Target, the 50S ribosomal protein L7ae from Clostridia: MGRPEKNNFSILGLCMRAGKLVTGAQAVEKSIKHGEGVLALIDAAASDGTKKAIHDACEYMQIEYAVLPEGALSRETGKANRMAAAVTDASFAKAIKKCLEQTKQSDTIEGCI

Starting design, an 89-residue minibinder: GPSREERELFEAAEAVARQVRLRGRSAARRIFRNALRRHSGAFSSRMRELIARFDAVLARKGRPGREDPRILRELRRILREMRELLRRQ

Here is the predicted structure of the unmutated complex.
Amino acid sequence: MGRPEKNNFSILGLCMRAGKLVTGAQAVEKSIKHGEGVLALIDAAASDGTKKAIHDACEYMQIEYAVLPEGALSRETGKANRMAAAVTDASFAKAIKKCLEQTKQSDTIEGCI
Amino acid sequence: GPSREERELFEAAEAVARQVRLRGRSAARRIFRNALRRHSGAFSSRMRELIARFDAVLARKGRPGREDPRILRELRRILREMRELLRRQ
Repeated sequence: MGRPEKNNFSILGLCMRAGKLVTGAQAVEKSIKHGEGVLALIDAAASDGTKKAIHDACEYMQIEYAVLPEGALSRETGKANRMAAAVTDASFAKAIKKCLEQTKQSDTIEGCI
Repeated sequence: GPSREERELFEAAEAVARQVRLRGRSAARRIFRNALRRHSGAFSSRMRELIARFDAVLARKGRPGREDPRILRELRRILREMRELLRRQ
């Protein structure tokens, strides 16, 4: 048996350990604007200001983003109060998007993906 | 002069060049064209020339499914020229 099917975001921890995940709202906005990010992830509980800042950066750089269930990002990275992340590797971004599509088959995920 | 708009476009071009490796030239060019639309100020004639060269490199046809490493080298060369131009202002 693999990991529990209902919380299939363990790939995020792997991405972070590989050095391919930027976390923290300000660092994420900067990473996207610098052209380093290819996928943004936003905690559902992020403030409206944080959501807007990251959305605007993604729109400018034409980067996809997804909204994660509250707490998922902090849980999978082991870092408290992480409201946003940016994936900086194309292979991880593809894998994470596939993971999000599989979760969407079970639940609705808010976001541009 | 228009140095603020030139600096902002240069920063966008740097970001665009990083996106070539991550998402390919087609996606990068769309981002660059979007940045150009947002900057309607007067650019120096030298900066306009560099912008046109940068866009032309992004527009080149290449082998399907593989980015030519010469493309990245050429984009970086143009970025160095842009940076030097901005330093002199």

The site combines the target's helical residues Lys33, His34, Tyr60, Met61 and Ala90, its strand residue Val38, and its loop residues Gly35, Glu36, Gly37, Gln62, Ile63 and Thr88. The binder meets it with helices 1 and 2, and the starting design serves as the first lead. Every structure and outcome here comes from computation, not from experiment.

## Mutant 1: L22R and E84A

With L22R and E84A, the design is predicted to bind far more loosely than the current lead. Binder Leu22, in helix 1, rests against target Glu36 and Val38, while Glu84 in helix 4 has no stable contact. The mutant cannot be placed reliably. Arginine could in principle pair with Glu36, but its charged tip may be a poor neighbor for Val38.

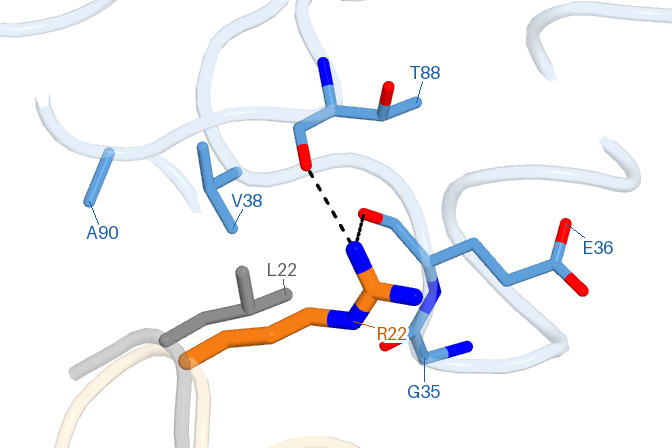
L22R near target Glu36 and Val38, with the old side chain gray, the new one orange and target residues blue. Throughout, dashed lines are the polar contacts of just the one model drawn; the text goes by what most predictions agree on, which may be fewer bonds.

## Mutant 2: L22R and L72A

The L22R, L72A mutant performs far worse than the current lead in the prediction. Binder Leu72, in helix 4, makes no lasting target contact, and again no dependable complex emerges. L22R is common to both mutants, which suggests that the leucine's nonpolar contact matters.

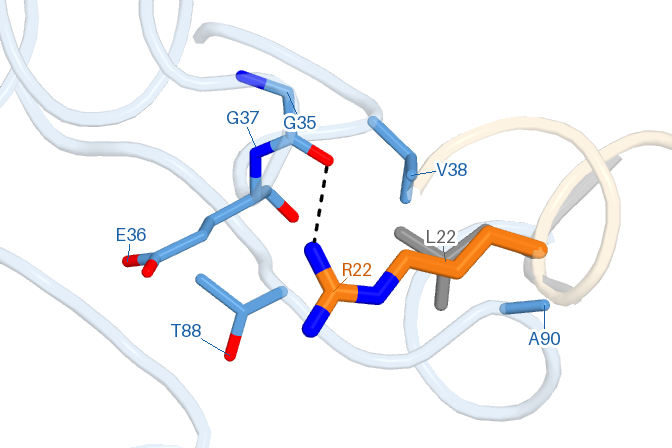
L22R with target Glu36, Gly37 and Val38.

## Mutant 3: A15G and R30M

Once A15G and R30M are made, the modelled interaction is severely undermined, and the binding mode becomes uncertain. In the lead, Ala15 of helix 1 sits against target His34 and Met61, while Arg30 of helix 2 only grazes Gln62. Glycine removes the contacting methyl group and tends to loosen helices, so A15G is the likelier cause.

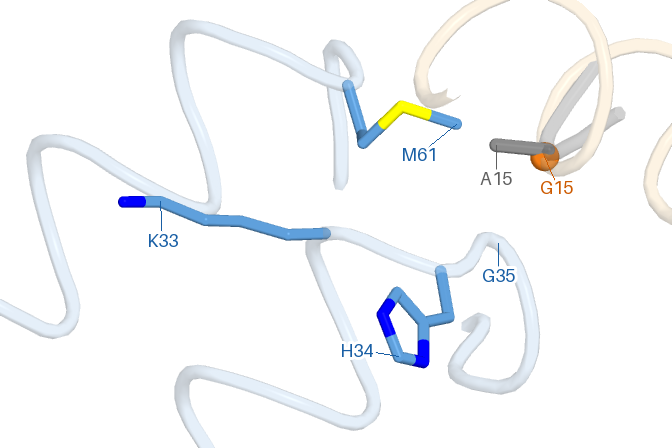
A15G beside target His34 and Met61.

## Mutant 4: A12D and E84R

Predicted affinity increases after A12D and E84R, and this mutant becomes the current lead. Ala12 in helix 1 only brushes target Tyr60, whereas Asp12 lies against it and forms a hydrogen bond, as suits a carboxylate near a tyrosine hydroxyl. Binder Arg38 also gains a hydrogen bond to Tyr60, while Asn34 loses one to its backbone. Position 84 stays off the interface, so Asp12 probably explains the gain, though it is not tested alone.

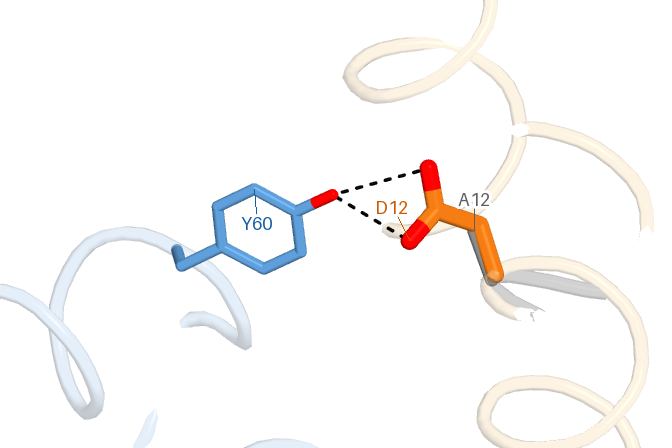
A12D next to target Tyr60.

## Mutant 5: R23E and I31A

The computed verdict on R23E with I31A is strongly destabilizing for binding. The lead's Arg23, in helix 1, hydrogen-bonds to the backbone of target Met61 and Gln62, and Ile31, in helix 2, nestles against the same residues. Glutamate cannot donate to backbone carbonyls, and alanine offers much less nonpolar surface. Either change could explain why no credible complex is found.

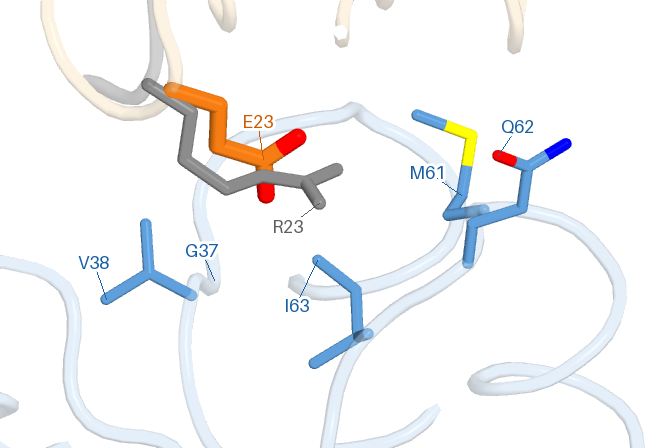
R23E, overlaid on the earlier design's pose, with target Val38, Met61 and Gln62.

## Mutant 6: A35Q and L86V

A35Q and L86V give a tighter predicted binder, which takes over as the current lead. Ala35 in helix 2 makes no stable target contact, but the longer Gln35 reaches target Tyr60 and lies against it. Binder Arg38 gives up its hydrogen bond to that tyrosine. Position 86 in helix 4 remains off the interface, so better coverage of Tyr60 is the plausible benefit.

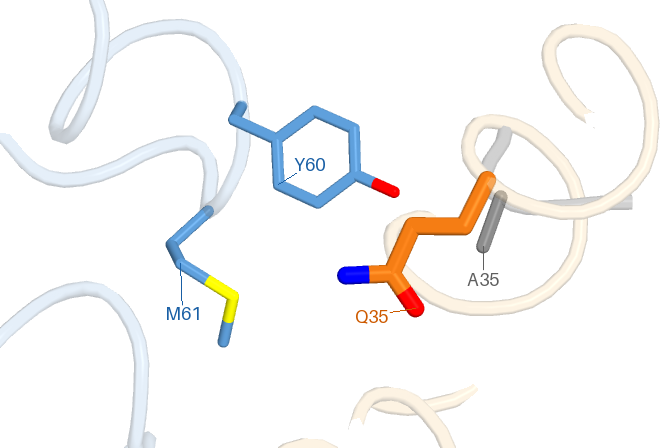
A35Q with target Tyr60 and Met61.

## Mutant 7: A15V and Q35L

The A15V, Q35L mutant is expected to perform far worse than the current lead, and it has no reliable placement. Branched valine may crowd the spot where binder Ala15 meets target His34 and Met61. Leucine also replaces the glutamine that covers Tyr60, so the two effects cannot be separated.

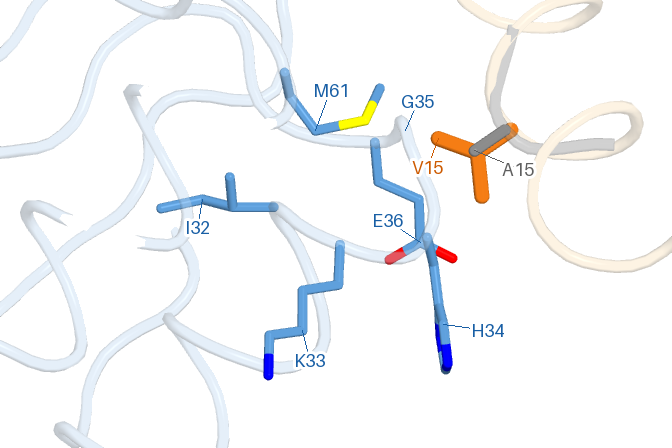
A15V, superimposed on the earlier design's pose, near target His34 and Met61.

## Mutant 8: L22D and Q35R

With L22D and Q35R in place, the predicted interaction is greatly weakened, leaving no trustworthy geometry. Aspartate at binder position 22 would put a negative charge beside target Glu36 and withdraw nonpolar surface from Val38. That fits the arginine results at position 22, although changing Gln35 beside target Tyr60 may contribute.

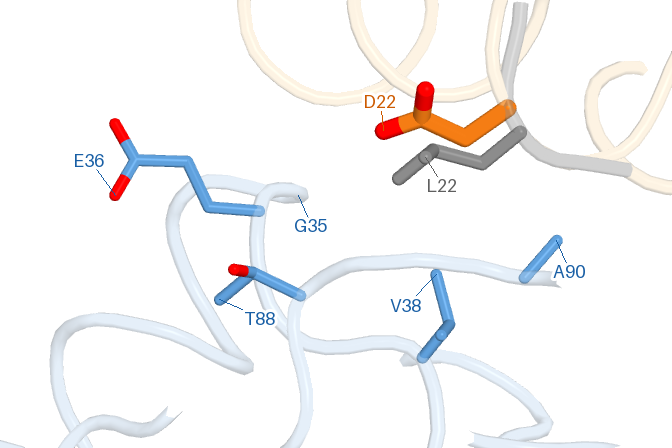
L22D near target Glu36 and Val38.

## Mutant 9: A13L and Q35A

Relative to the current lead, computed affinity decreases after A13L and Q35A. Position 13 in helix 1 has no stable target contact either way, while the return to Ala35 forfeits its contact with target Tyr60. Binder Ile31 also slips off Gln62. Arg23 now touches Ile63 and Arg38 regains its hydrogen bond to Tyr60, apparently without compensating. The result supports a longer side chain at 35.

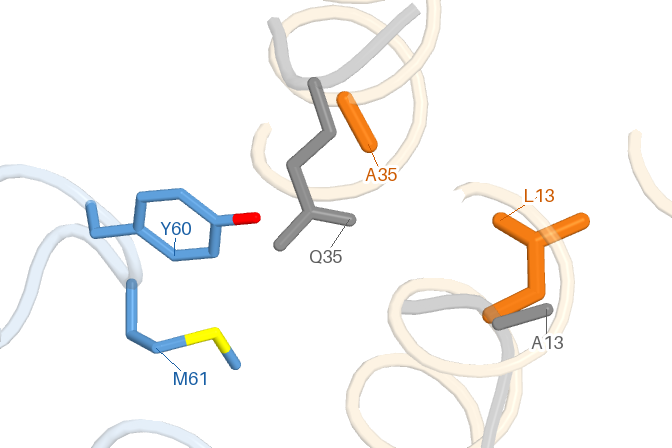
Q35A and A13L, with target Tyr60 and Met61.

## Mutant 10: R30E and I31H

R30E with I31H is predicted to be highly destabilizing for binding, and the docking is unresolved. Binder Arg30 has only a marginal contact with target Gln62, but Ile31 fits against both Met61 and Gln62. A flat, polar histidine probably matches the methionine less well, though the charge reversal at 30 could also matter.

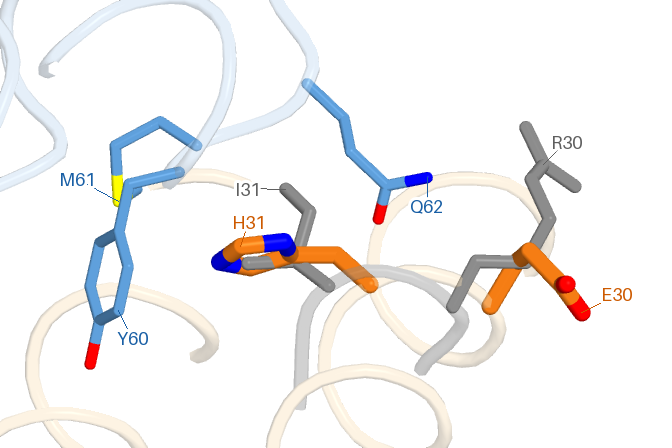
I31H and R30E, with target Tyr60, Met61 and Gln62.

## Mutant 11: L22V and N34S

L22V and N34S yield a looser predicted binder than the current lead. Val22 keeps the contact with target Val38 but no longer reaches Glu36. In helix 2, Asn34 skims Tyr60 and Gln62, and Ser34 skims only Gln62. Binder Gln19 loses its hydrogen bond to the Gly37 backbone, while Gln35 gains one to the Tyr60 backbone. A shorter nonpolar residue at 22 seems able to hold the complex together, but with less grip on the loop.

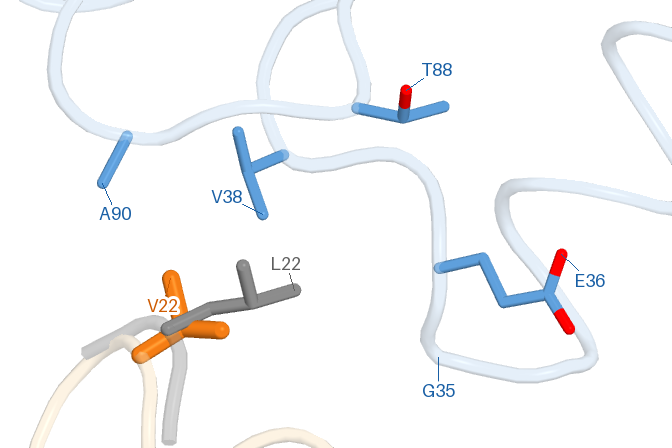
L22V with target Glu36 and Val38.

## Mutant 12: R30H and Q35F

The R30H, Q35F mutant performs on par with the current lead in the prediction, so the lead is unchanged. His30 grazes target Gln62 just as arginine does. Phe35 covers Tyr60 and extends to Met61, a reasonable setting for an aromatic ring. The contacts do not explain why this added coverage brings no gain.

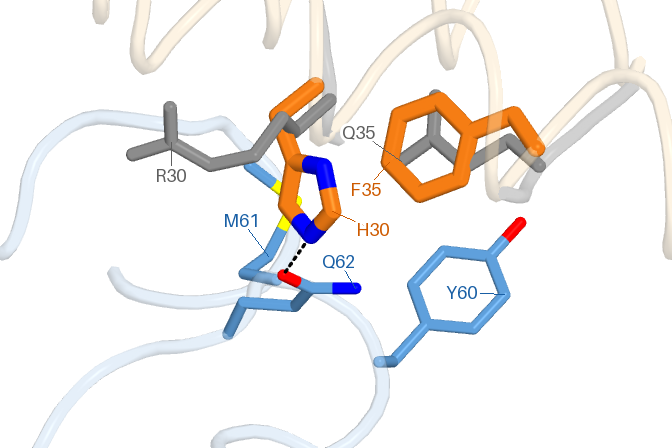
Q35F and R30H, with target Tyr60, Met61 and Gln62.

## Mutant 13: R18K and R30K

After R18K and R30K, the modelled interaction is preserved at about the same strength, and neither mutation is kept. Like Arg18 in helix 1, Lys18 hydrogen-bonds to the backbone of target His34 and leans on Gly35. It adds a salt bridge to Glu36, which may be worth little if water competes for the charges. Lys30 remains marginal beside Gln62.

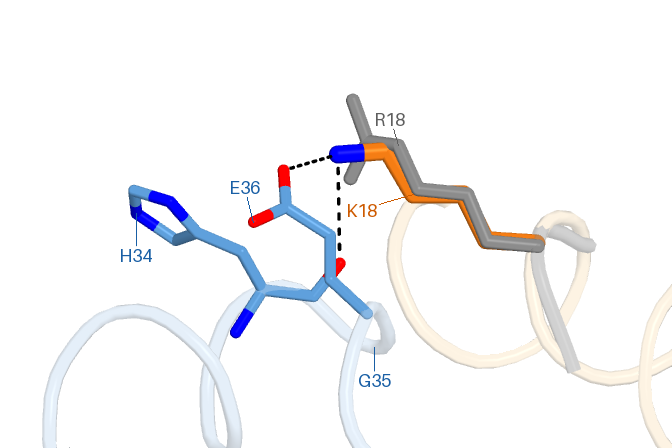
R18K with target His34, Gly35 and Glu36.

## Mutant 14: R23F and R30K

Expected affinity falls steeply with R23F and R30K, and no convincing complex forms. The lead's Arg23 lies along target Val38 and hydrogen-bonds to the backbone of Met61 and Gln62. Phenylalanine offers bulk but no side-chain donor. Since R30K is tolerated in mutant 13, the evidence points to R23F.

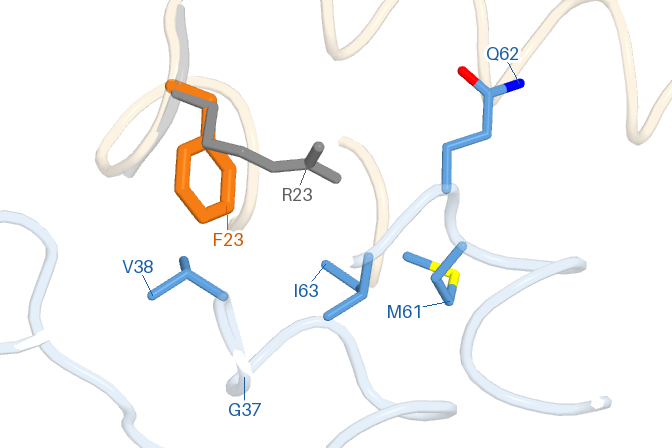
R23F, laid over the earlier design's pose, with target Val38, Met61 and Gln62.

## Mutant 15: R23A and R30F

For R23A with R30F, the computed verdict is sharply destabilizing for binding, with no well-defined placement. Alanine can neither span target Val38 nor reach the backbone near Gln62. Phe30 replaces only a glancing contact. Acidic, aromatic and small replacements at binder position 23 all accompany large losses, suggesting a need for arginine's reach and hydrogen-bond donors.

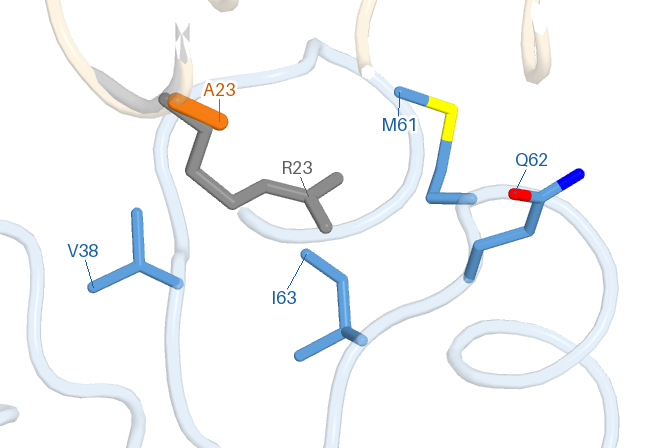
R23A, set on the earlier design's pose, with target Val38, Met61 and Gln62.

## Mutant 16: R18N and V20A

R18N and V20A produce a tighter predicted binder, and both carry forward in the new current lead. Asn18 keeps the hydrogen bond to the backbone of target His34 and the contact with Gly35, so a positive charge appears unnecessary here. Position 20 in helix 1 has no stable target contact before or after. The unchanged contacts do not explain the gain. A less flexible donor at 18, or alanine's preference for helices, might contribute.

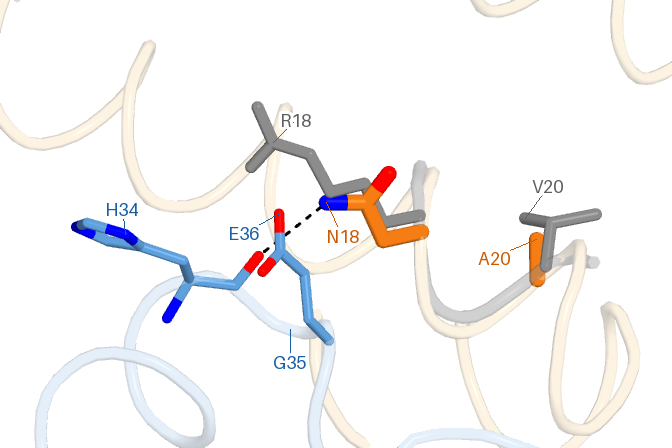
R18N and V20A, with target His34, Gly35 and Glu36.

## Mutant 17: A15Q and R30N

The A15Q, R30N mutant is predicted to perform far worse than the current lead, and its position on the target is uncertain. Binder residue 30 is peripheral, whereas glutamine brings a long polar side chain to where Ala15 meets target His34 and Met61. Together with the glycine and valine results, this suggests a space sized for a methyl group.

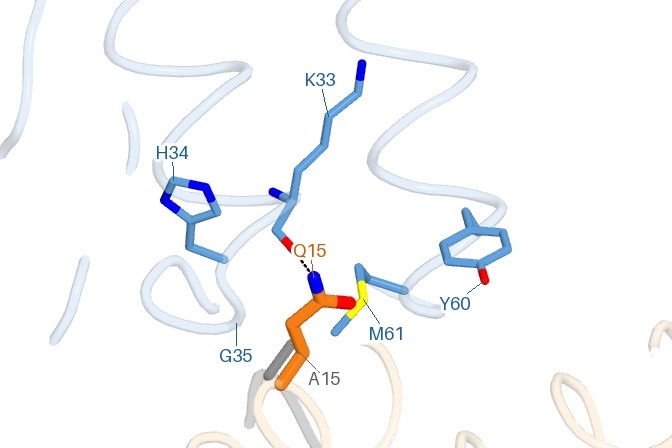
A15Q near target His34, Tyr60 and Met61.

## Mutant 18: Q19R and I31V

Once Q19R and I31V are made, the computed interaction is badly undermined, and no reliable arrangement remains. Gln19 in helix 1 rests on target Gly35 and hydrogen-bonds to the backbone of Gly35 and Gly37. Its amide can both donate and accept, whereas arginine's longer side chain only donates. Valine also trims the surface that binder Ile31 presents to Met61 and Gln62, so either mutation may be responsible.

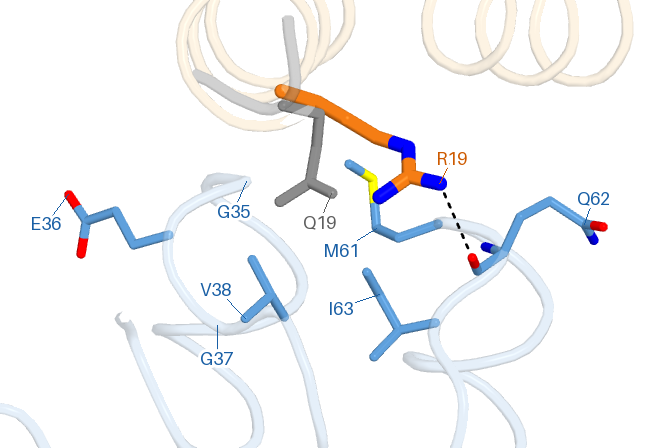
Q19R with target Gly35, Glu36 and Gly37.

## Mutant 19: D12P and R30S

With the current lead as reference, predicted affinity decreases following D12P and R30S. Pro12 loses aspartate's hydrogen bond to target Tyr60, hardly contacts it, and may strain helix 1. Ser30 hydrogen-bonds to Gln62 through both its backbone and its side chain, but any benefit appears to be outweighed by the change at 12.

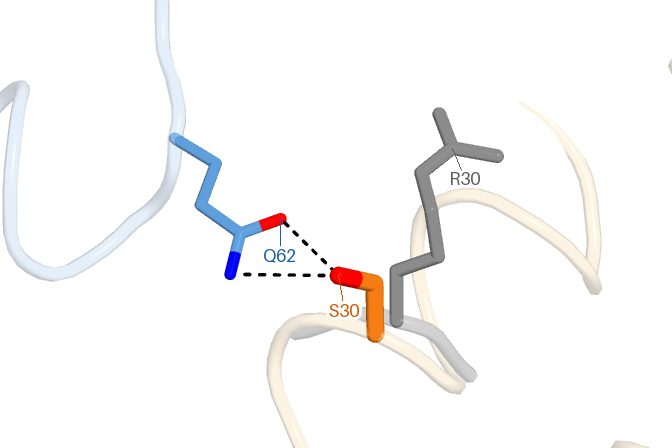
R30S beside target Gln62.

## The final design and its site

The best design overall is mutant 16, which carries A12D, R18N, V20A, A35Q, E84R and L86V. It has a confidently modelled interface and is predicted to bind far better than the starting design.

Final sequence: GPSREERELFEDAEAVANQARLRGRSAARRIFRNQLRRHSGAFSSRMRELIARFDAVLARKGRPGREDPRILRELRRILREMRRLVRRQ

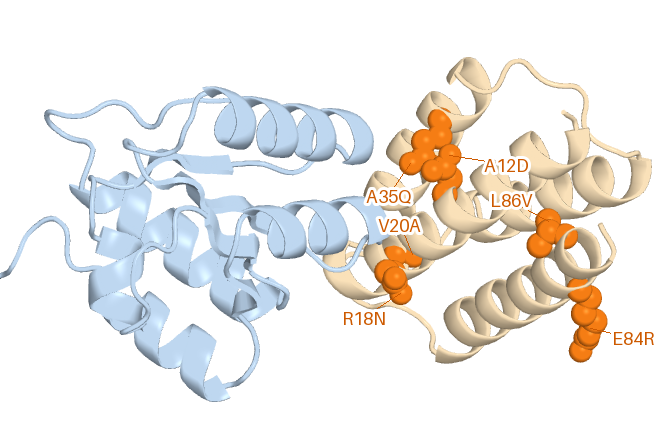
The whole final complex, with the target pale blue, the binder pale orange and side chains that differ from the start as orange spheres.

The predictions favor a binder that hydrogen-bonds to the target's accessible backbone. Binder Gln19 serves the Gly35 to Gly37 loop, Arg23 crosses Val38 to reach Gln62, and position 18 engages His34. Asparagine, arginine and lysine all make that last bond, with asparagine present in the best design.

They also favor closely fitted nonpolar side chains: Ala15 against target His34 and Met61, Leu22 across Glu36 and Val38, and Ile31 against Met61 and Gln62. Target Tyr60 is where new contacts accompany gains, with binder Asp12 supplying a hydrogen bond and glutamine at 35 joining Arg38 against it. Phenylalanine at 35 appears comparable, and position 30 seems peripheral.

Because mutations come in pairs, each positional preference is an inference. With that caveat, the predictions argue against resizing Ala15, charging or shortening Leu22, replacing Gln19, Arg23 or Ile31, and placing proline at 12 or alanine at 35.